# Reading an antibody interface on a B3 domain

The target is a TF-B3 domain-containing protein from Saliceae, possibly just one domain of it: MENFTKKLDSTDVQRRLTLPENCLKDFPKDHEANLKFKDEEGQVWTFRCRVSPGRSSKPALSGDWFSFVRKKGLSTGDVIVIISDKEKDVAAGEHFKIKIKKSASTHHQN

The starting antibody Fv has this sequence: VH: EVQLVESGGGLVKPGGSLKLSCTASGFTISDHSMSWVRQTPEKRLEWVAFILYIGGITYYPDTVKGRFTISRDNAENTLYLQMSSLKSEDTAIYYCARVEKQVYDYWGLGTTLTVSS VL: DIQMTQSPSSLSASLGGRVTITCKASQDLEKDVAWYQHKPGKGPRLLIHYASTLQPGIPSRFSGSGSGRDYSFSISNLEPEDVATYYCLQYYSRNSFGAGTKLELK

Here is the predicted structure of the unmutated complex.
Amino acid sequence: MENFTKKLDSTDVQRRLTLPENCLKDFPKDHEANLKFKDEEGQVWTFRCRVSPGRSSKPALSGDWFSFVRKKGLSTGDVIVIISDKEKDVAAGEHFKIKIKKSASTHHQN
Amino acid sequence: EVQLVESGGGLVKPGGSLKLSCTASGFTISDHSMSWVRQTPEKRLEWVAFILYIGGITYYPDTVKGRFTISRDNAENTLYLQMSSLKSEDTAIYYCARVEKQVYDYWGLGTTLTVSS
Amino acid sequence: DIQMTQSPSSLSASLGGRVTITCKASQDLEKDVAWYQHKPGKGPRLLIHYASTLQPGIPSRFSGSGSGRDYSFSISNLEPEDVATYYCLQYYSRNSFGAGTKLELK
Repeated sequence: MENFTKKLDSTDVQRRLTLPENCLKDFPKDHEANLKFKDEEGQVWTFRCRVSPGRSSKPALSGDWFSFVRKKGLSTGDVIVIISDKEKDVAAGEHFKIKIKKSASTHHQN
Repeated sequence: EVQLVESGGGLVKPGGSLKLSCTASGFTISDHSMSWVRQTPEKRLEWVAFILYIGGITYYPDTVKGRFTISRDNAENTLYLQMSSLKSEDTAIYYCARVEKQVYDYWGLGTTLTVSS
Repeated sequence: DIQMTQSPSSLSASLGGRVTITCKASQDLEKDVAWYQHKPGKGPRLLIHYASTLQPGIPSRFSGSGSGRDYSFSISNLEPEDVATYYCLQYYSRNSFGAGTKLELK
């Protein structure tokens, strides 16, 4: 099982989710795939994944990503967790789960 | 030691089908992206199928898309290439290759497909 | 697709000598180039990746260099076991091989 956690920046919320270079190792550069993500409510989202040409290219997720951001009310500073279950997803066609940790804090001052 | 052993090559008529196998040892196949690469009679190397280490994510060049299917059986540590609607242009030695850091770091010895009337 | 123009298509050289093979790309590859040795009856053998980085266990008489669109591969102090066909591979955008260079000893 492979996990990835990211605190969303403004580009992630407004345009596309950028993943670290090592998150999807060996992803063929300048190829696209539709990756399926199941959220905590059981809804399946299809994010289009592309890795730009070059050595330092990072995967970028688009497609349903913007609709996901709007539906879940994601903002800069919110955290997403992506979980890959290689053993389970072979038969089901689902490769990822996605979880959200909303940026919320209670600050008490005296 | 990493080893890849291909099998299943042979003589097939145009329009036929054939399934190639590649048994891996010395590593767990599901931890690596894998590929099939062929060498044509003209000695050209060309990639024909790719499967990402995350199962179910596959790629093909336009020349074989819709005719070739890469898959793997993690329990048998085996990679497959199902080929259908074969053409004479598919005649080649087919290699199983492991992907590491975007390059093919280990290859099998190859298995030969001949498509001929 | 990125075109890889590999030169020469064949060459003949003397034992103990030096040869150089080139690959020219249709666009900047940012050093995403690998070099392979291929002998009949065997699978290709990865020699060099990232233009100049030798794989573990590969003799230092094999070398690679280049940047941008222009890449070179050299073998110094040629030995009989170097008789093979050599290929460049670009992996900057998708991947594609050069056409190969058949090396023979005189």

The site centers on the target loop from Asn22 to Lys29 and the strand residues that follow. The heavy chain (HC) also reaches Glu2, Lys86, His95 and Phe96, while the light chain (LC) reaches the Pro53–Arg55 loop.

Binder residues carry HC or LC, and unprefixed residues belong to the target. Numbering is sequential along each chain. Each candidate is compared with the parent, the best design so far. All structures and outcomes are computed predictions, not laboratory measurements.

## 1. HC S33Y/E100K with LC R94L

These mutations send predicted binding sharply downward. No reliable pose emerges. In the parent, HC Ser33 rests against Asp26, HC Glu100 grazes it, and LC Arg94 lies against Asp30 and His31. Crowding from tyrosine or loss of arginine could matter, but the effects cannot be separated.

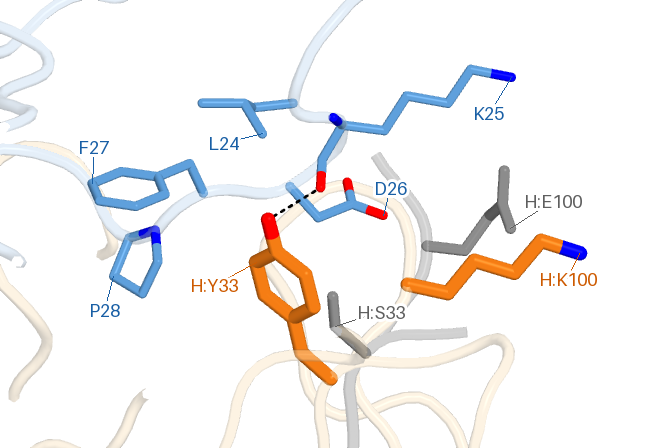
HC S33Y/E100K near Asp26, with old side chains gray, new ones orange and target residues blue. Each close-up shows one of several predicted models, with close polar atoms joined by dashes; only those that persist from model to model count as bonds in the text.

## 2. HC I57L/Y59N

This pair appears to impair predicted binding severely. The placement becomes uncertain. In the parent, HC Ile57 touches Leu35 and His95, and HC Tyr59 covers Phe27, Pro28, His31 and Ala33. Small, polar asparagine probably cannot replace that ring, though leucine may contribute too.

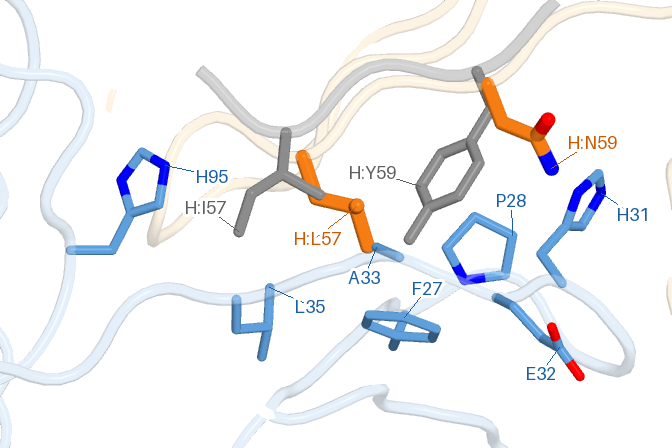
HC I57L/Y59N laid onto the parent's pose, near Phe27, Pro28 and Leu35.

## 3. HC Y53R/Y59K

The prediction for this pair is strongly unfavorable. The parent's HC Tyr53, in CDR-H2, hydrogen-bonds to Glu2 and the backbone of Cys23 and Lys25. With no dependable new pose, the best clue is that HC Tyr59 has again lost its ring.

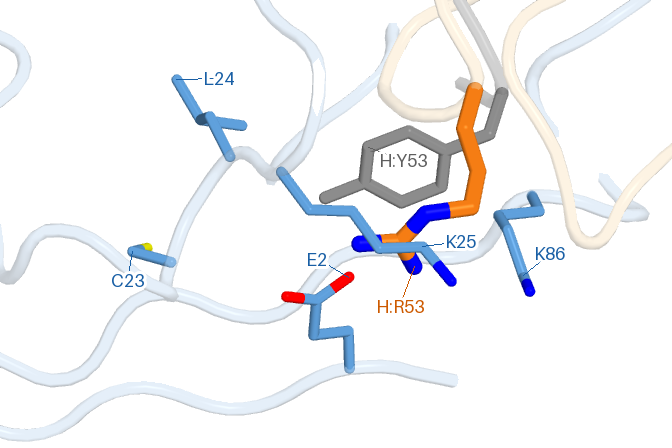
HC Y53R laid onto the parent's pose, near Glu2, Lys25 and Lys86.

## 4. LC S93Y

Judged against the parent, this mutation greatly diminishes predicted binding. LC Ser93, in CDR-L3, hydrogen-bonds to Asp30 and touches Pro53. Tyrosine yields no settled pose, perhaps because the space suits only a short side chain.

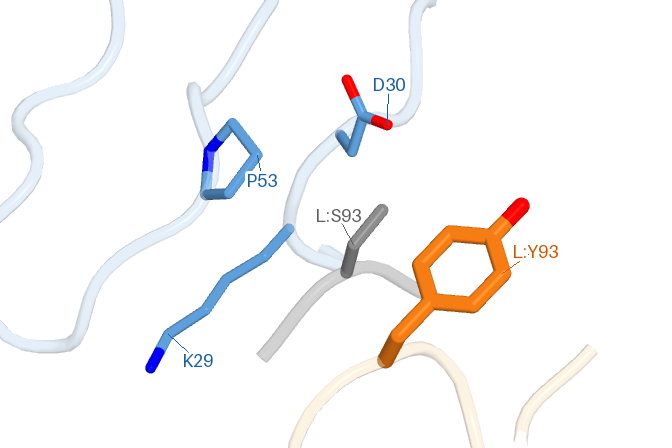
LC S93Y near Asp30 and Pro53.

## 5. HC Y53R with LC D32L

These mutations leave predicted binding about as it is. HC Arg53 forms a salt bridge with Glu2 but approaches the like-charged Lys86. LC Leu32 trades aspartate's salt bridges with Lys29 and Arg55 for packing on Gly54 and Arg55. Gains and losses may cancel, so the parent stays. Arginine's tolerance here casts suspicion on HC Y59K in candidate 3.

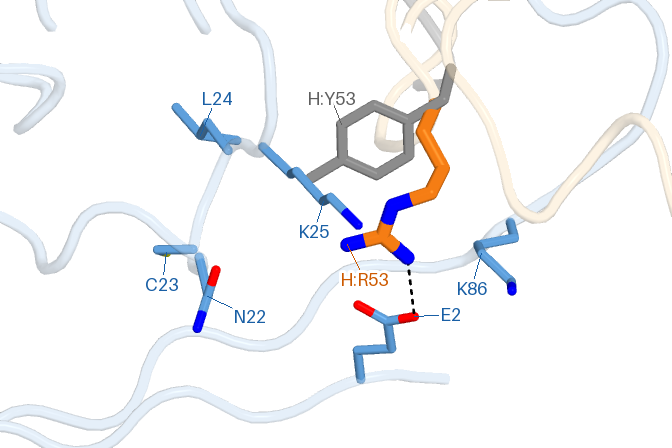
HC Y53R near Glu2 and Lys86.

## 6. HC S33D/Y53H/I54A

Predicted binding moves steeply downward with this trio. No trustworthy pose remains. Aspartate at HC 33 would face Asp26 and might repel it, while alanine would shorten the HC Ile54 side chain that meets Phe96. No mutation is isolated.

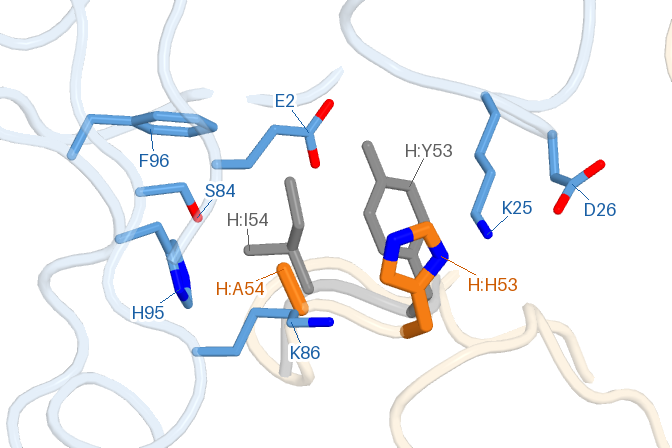
HC Y53H/I54A laid onto the parent's pose, near Glu2, Lys86 and Phe96.

## 7. HC K101N

This mutation appears to reduce predicted binding drastically. HC Lys101, in CDR-H3, hydrogen-bonds to Asp26 through its backbone, which asparagine could also do. The contacts therefore do not explain why the pose becomes unreliable.

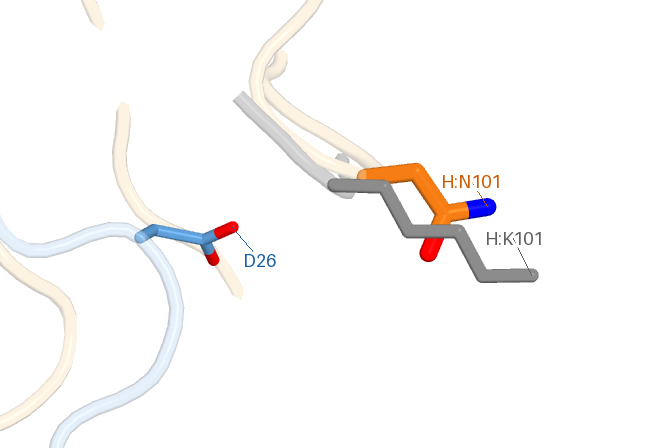
HC K101N laid onto the parent's pose, near Asp26.

## 8. HC Y53Q/Q102F

This pair is highly unfavorable in the prediction. The parent's HC Gln102 lies against Asp26 and Lys29 and hydrogen-bonds to the Phe27 backbone. Nonpolar phenylalanine may suit those charged neighbors poorly, but the pose is unresolved and HC Tyr53 changes too.

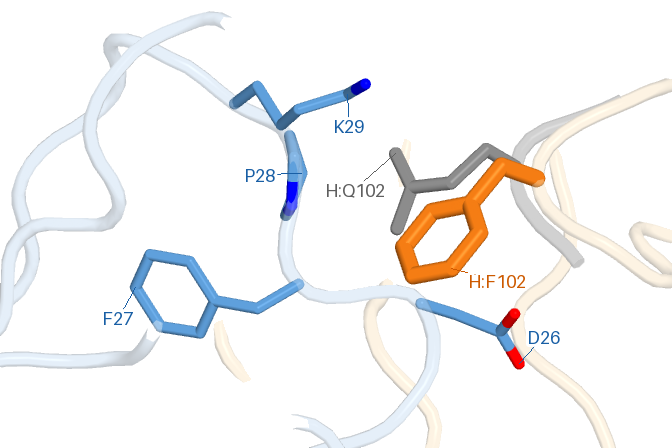
HC Q102F laid onto the parent's pose, near Asp26, Phe27 and Lys29.

## 9. LC E30M

Relative to the parent, this mutation gives much poorer predicted binding. LC Glu30, in CDR-L1, only brushes Gly54 and Arg55, and methionine produces no convincing pose. Such slight contacts do not account for the loss.

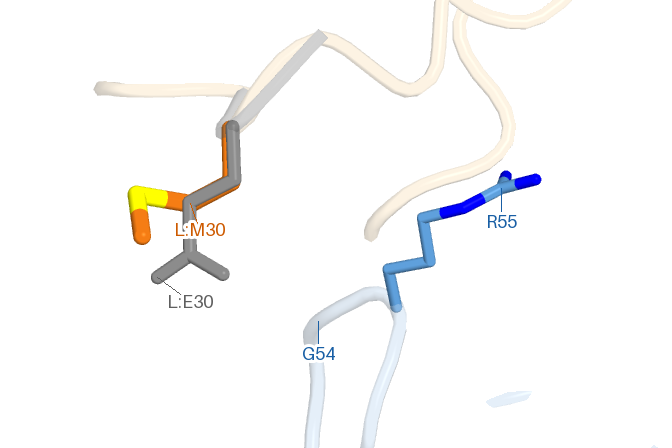
LC E30M laid onto the parent's pose, near Gly54 and Arg55.

## 10. HC S30Y/Y53S with LC Y50L

This combination leaves predicted binding roughly unchanged. HC Ser53 gives up tyrosine's hydrogen bonds, and LC Leu50 largely withdraws from Arg55. HC Tyr30 adds packing on Lys86 and Glu87, which may compensate. The parent is retained.

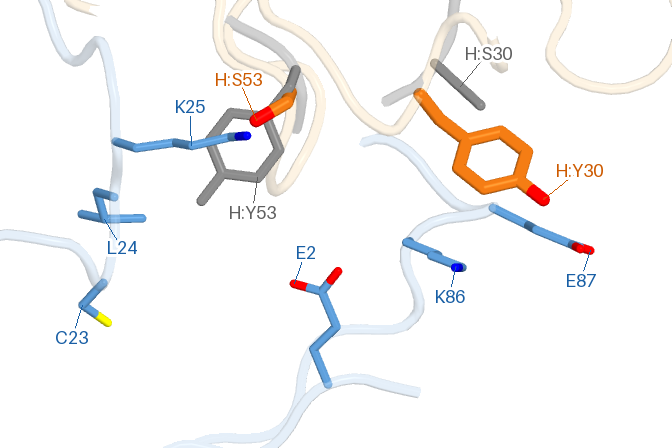
HC S30Y/Y53S near Lys25, Lys86 and Glu87.

## 11. HC I57Y/E100K

This pair moves predicted binding upward. Where isoleucine touched Leu35 and His95, HC Tyr57 covers Phe27, Pro28, Ala33 and Leu35 and hydrogen-bonds to His31. HC Ser33 also gains a hydrogen bond to Asp26. The ring plausibly fills the nonpolar patch better, although HC Lys100, still only grazing Asp26, could help through its charge. Both mutations enter the new parent.

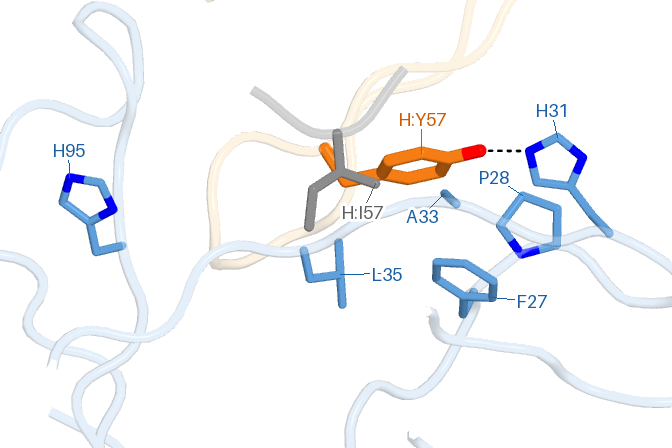
HC I57Y near Phe27, Pro28, His31, Ala33 and Leu35.

## 12. LC E30Q

This mutation appears to have no real effect on predicted binding. Glutamine skims Gly54, much as glutamate did, and is not adopted. Compared with the earlier methionine result, this suggests that polarity matters more than charge here.

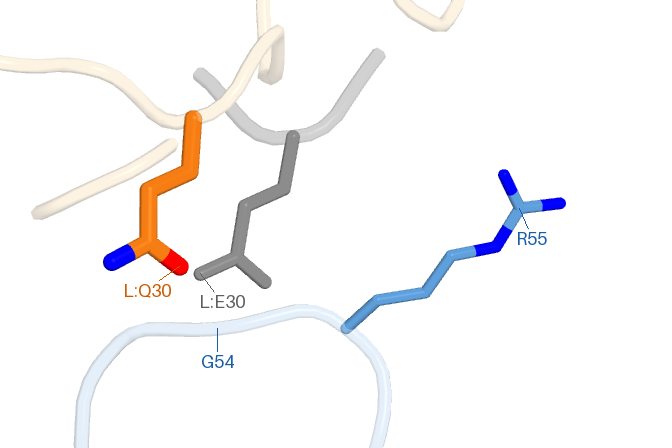
LC E30Q near Gly54 and Arg55.

## 13. HC Q102H

The prediction for this mutation is favorable. HC His102 keeps the packing on Asp26 and Lys29. Glutamine's hydrogen bond to Phe27 disappears, and the HC 102 backbone now bonds to Asp26. A compact polar ring may seat CDR-H3 better among these charges. This candidate becomes the parent.

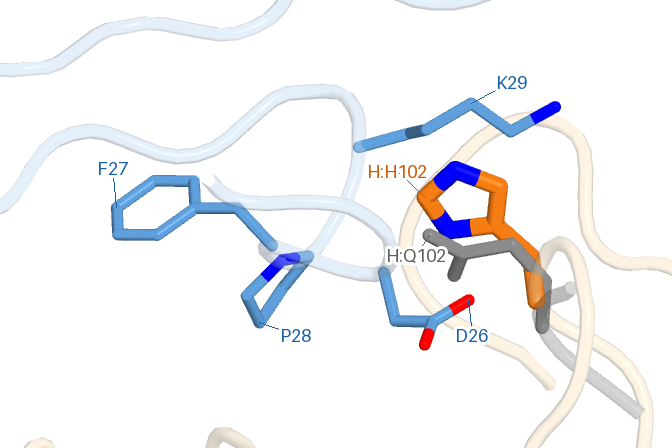
HC Q102H near Asp26, Phe27 and Lys29.

## 14. HC I54Y/G55L/Y57S

Against the new parent, this trio sharply diminishes predicted binding. No credible pose results. Serine removes the broad HC Tyr57 contact, while larger residues at HC 54 and 55 may crowd Ser84 and Phe96. Either could be responsible.

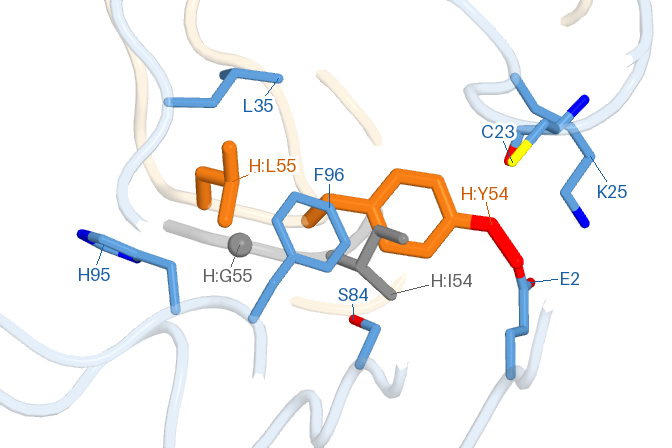
HC I54Y/G55L near Ser84, His95 and Phe96.

## 15. HC S33A

This mutation weakens predicted binding considerably. Without serine's hydroxyl, this CDR-H1 position loses its hydrogen bond to Asp26. The pose shifts, and HC Phe50 and HC Leu52 lose contact with Asp26 and Leu24, respectively. The small hydroxyl seems to help position the whole loop.

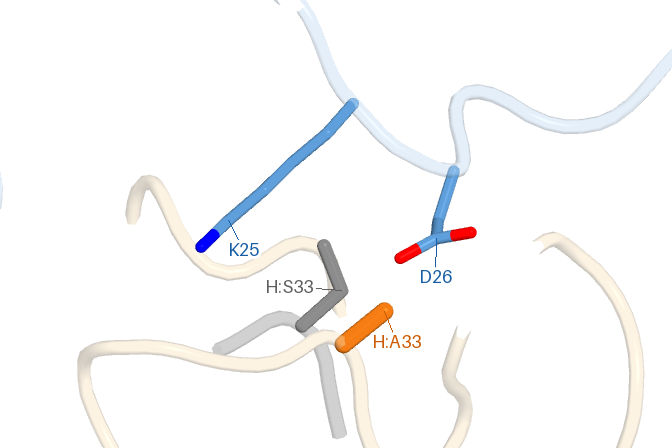
HC S33A near Lys25 and Asp26.

## 16. HC Y57A/H102Q

Predicted binding heads far downward with this pair. HC Ala57 merely brushes Ala33, and HC Gln102 keeps only its packing on Lys29 as the pose shifts. Glutamine served adequately in earlier parents, so losing the tyrosine is probably the larger cost.

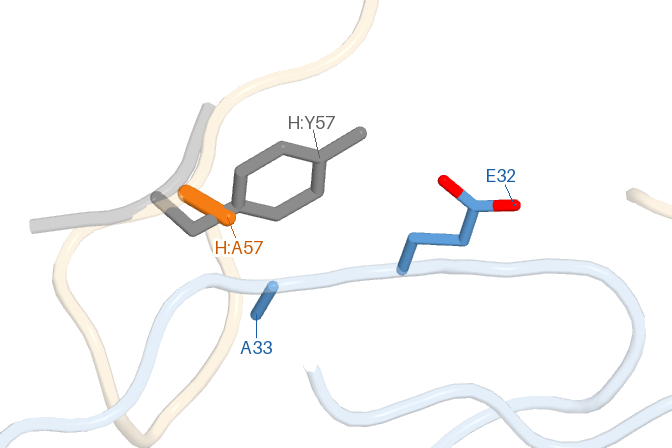
HC Y57A near Glu32 and Ala33, with the old binder laid onto the new pose.

## 17. HC Y57N with LC Y50F

This pair appears to damage predicted binding badly. The pose is again uncertain. LC Phe50 retains the ring that met Arg55, whereas HC Asn57 offers little to the patch around Phe27 and Leu35, making it the likelier cause.

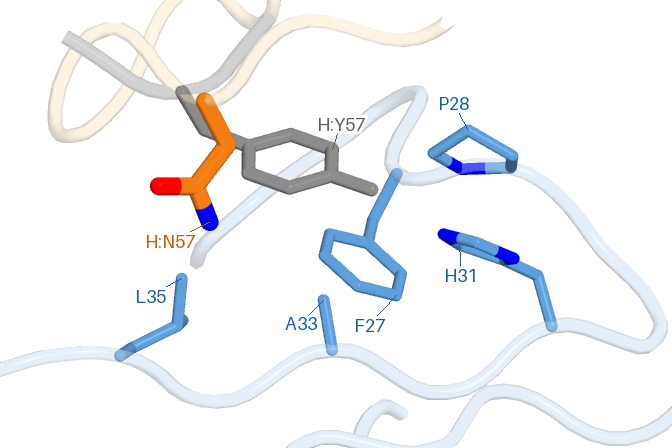
HC Y57N laid onto the parent's pose, near Phe27, His31 and Leu35.

## 18. HC I54T with LC E30Q/Y50R

The prediction for this combination is favorable. HC Thr54 keeps isoleucine's packing on Ser84 and Phe96, releases Leu24 and Lys86, and adds a backbone hydrogen bond to His95. LC Gln30 stays peripheral. LC Arg50 packs on Arg55 despite their like charges, so its contacts offer no clear benefit. Credit cannot be assigned, and all three mutations are kept.

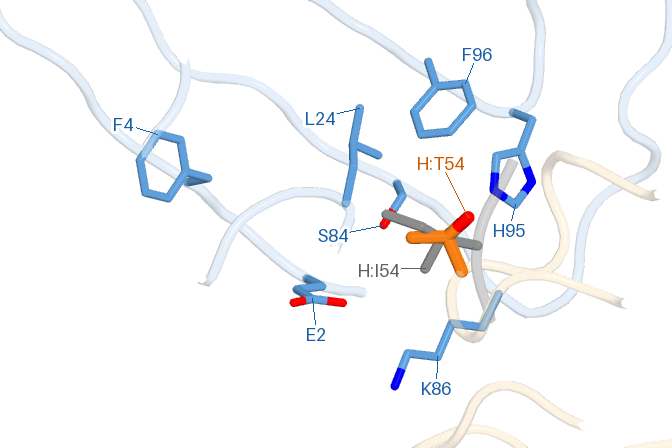
HC I54T near Ser84, His95 and Phe96.

## The resulting design

Candidate 18 is the best overall, with a confidently modelled interface and far better predicted binding than the start. It carries HC I54T/I57Y/E100K/Q102H and LC E30Q/Y50R.

Its sequence is: VH: EVQLVESGGGLVKPGGSLKLSCTASGFTISDHSMSWVRQTPEKRLEWVAFILYTGGYTYYPDTVKGRFTISRDNAENTLYLQMSSLKSEDTAIYYCARVKKHVYDYWGLGTTLTVSS VL: DIQMTQSPSSLSASLGGRVTITCKASQDLQKDVAWYQHKPGKGPRLLIHRASTLQPGIPSRFSGSGSGRDYSFSISNLEPEDVATYYCLQYYSRNSFGAGTKLELK

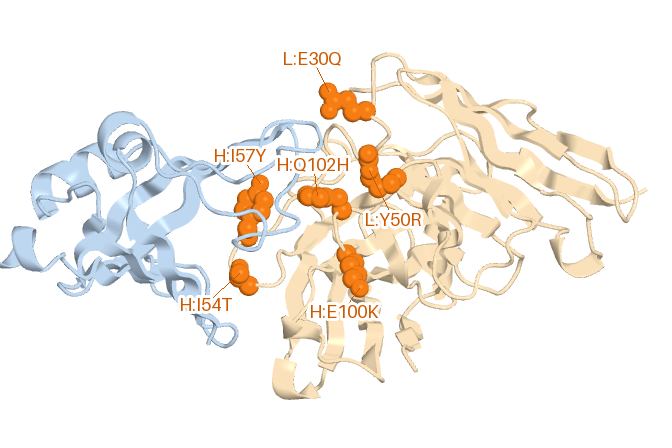
The final complex, with the target pale blue, the binder pale orange and the mutated side chains as orange spheres.

## What this target wants

The predictions favor aromatic coverage of the patch formed by Phe27, Pro28, His31, Ala33 and Leu35, supplied by tyrosines at HC 57 and 59. Around Asp26, they favor serine at HC 33, lysine at HC 101 and histidine at HC 102. Asp30 suits the short, polar LC Ser93, while the backbones of LC Tyr91, Tyr92 and Arg94 secure Lys29 and Gly54.

The edges look more permissive. In combinations, HC 53 accepts arginine or serine, HC 54 threonine, LC 32 leucine, and LC 50 leucine or arginine.

The predictions argue against small residues at HC 57, losing the HC 59 ring or the HC 33 hydroxyl, bulk at LC 93, asparagine at HC 101 and methionine at LC 30. The cautions about HC 57 and 59 rest on combined mutations and are the less certain.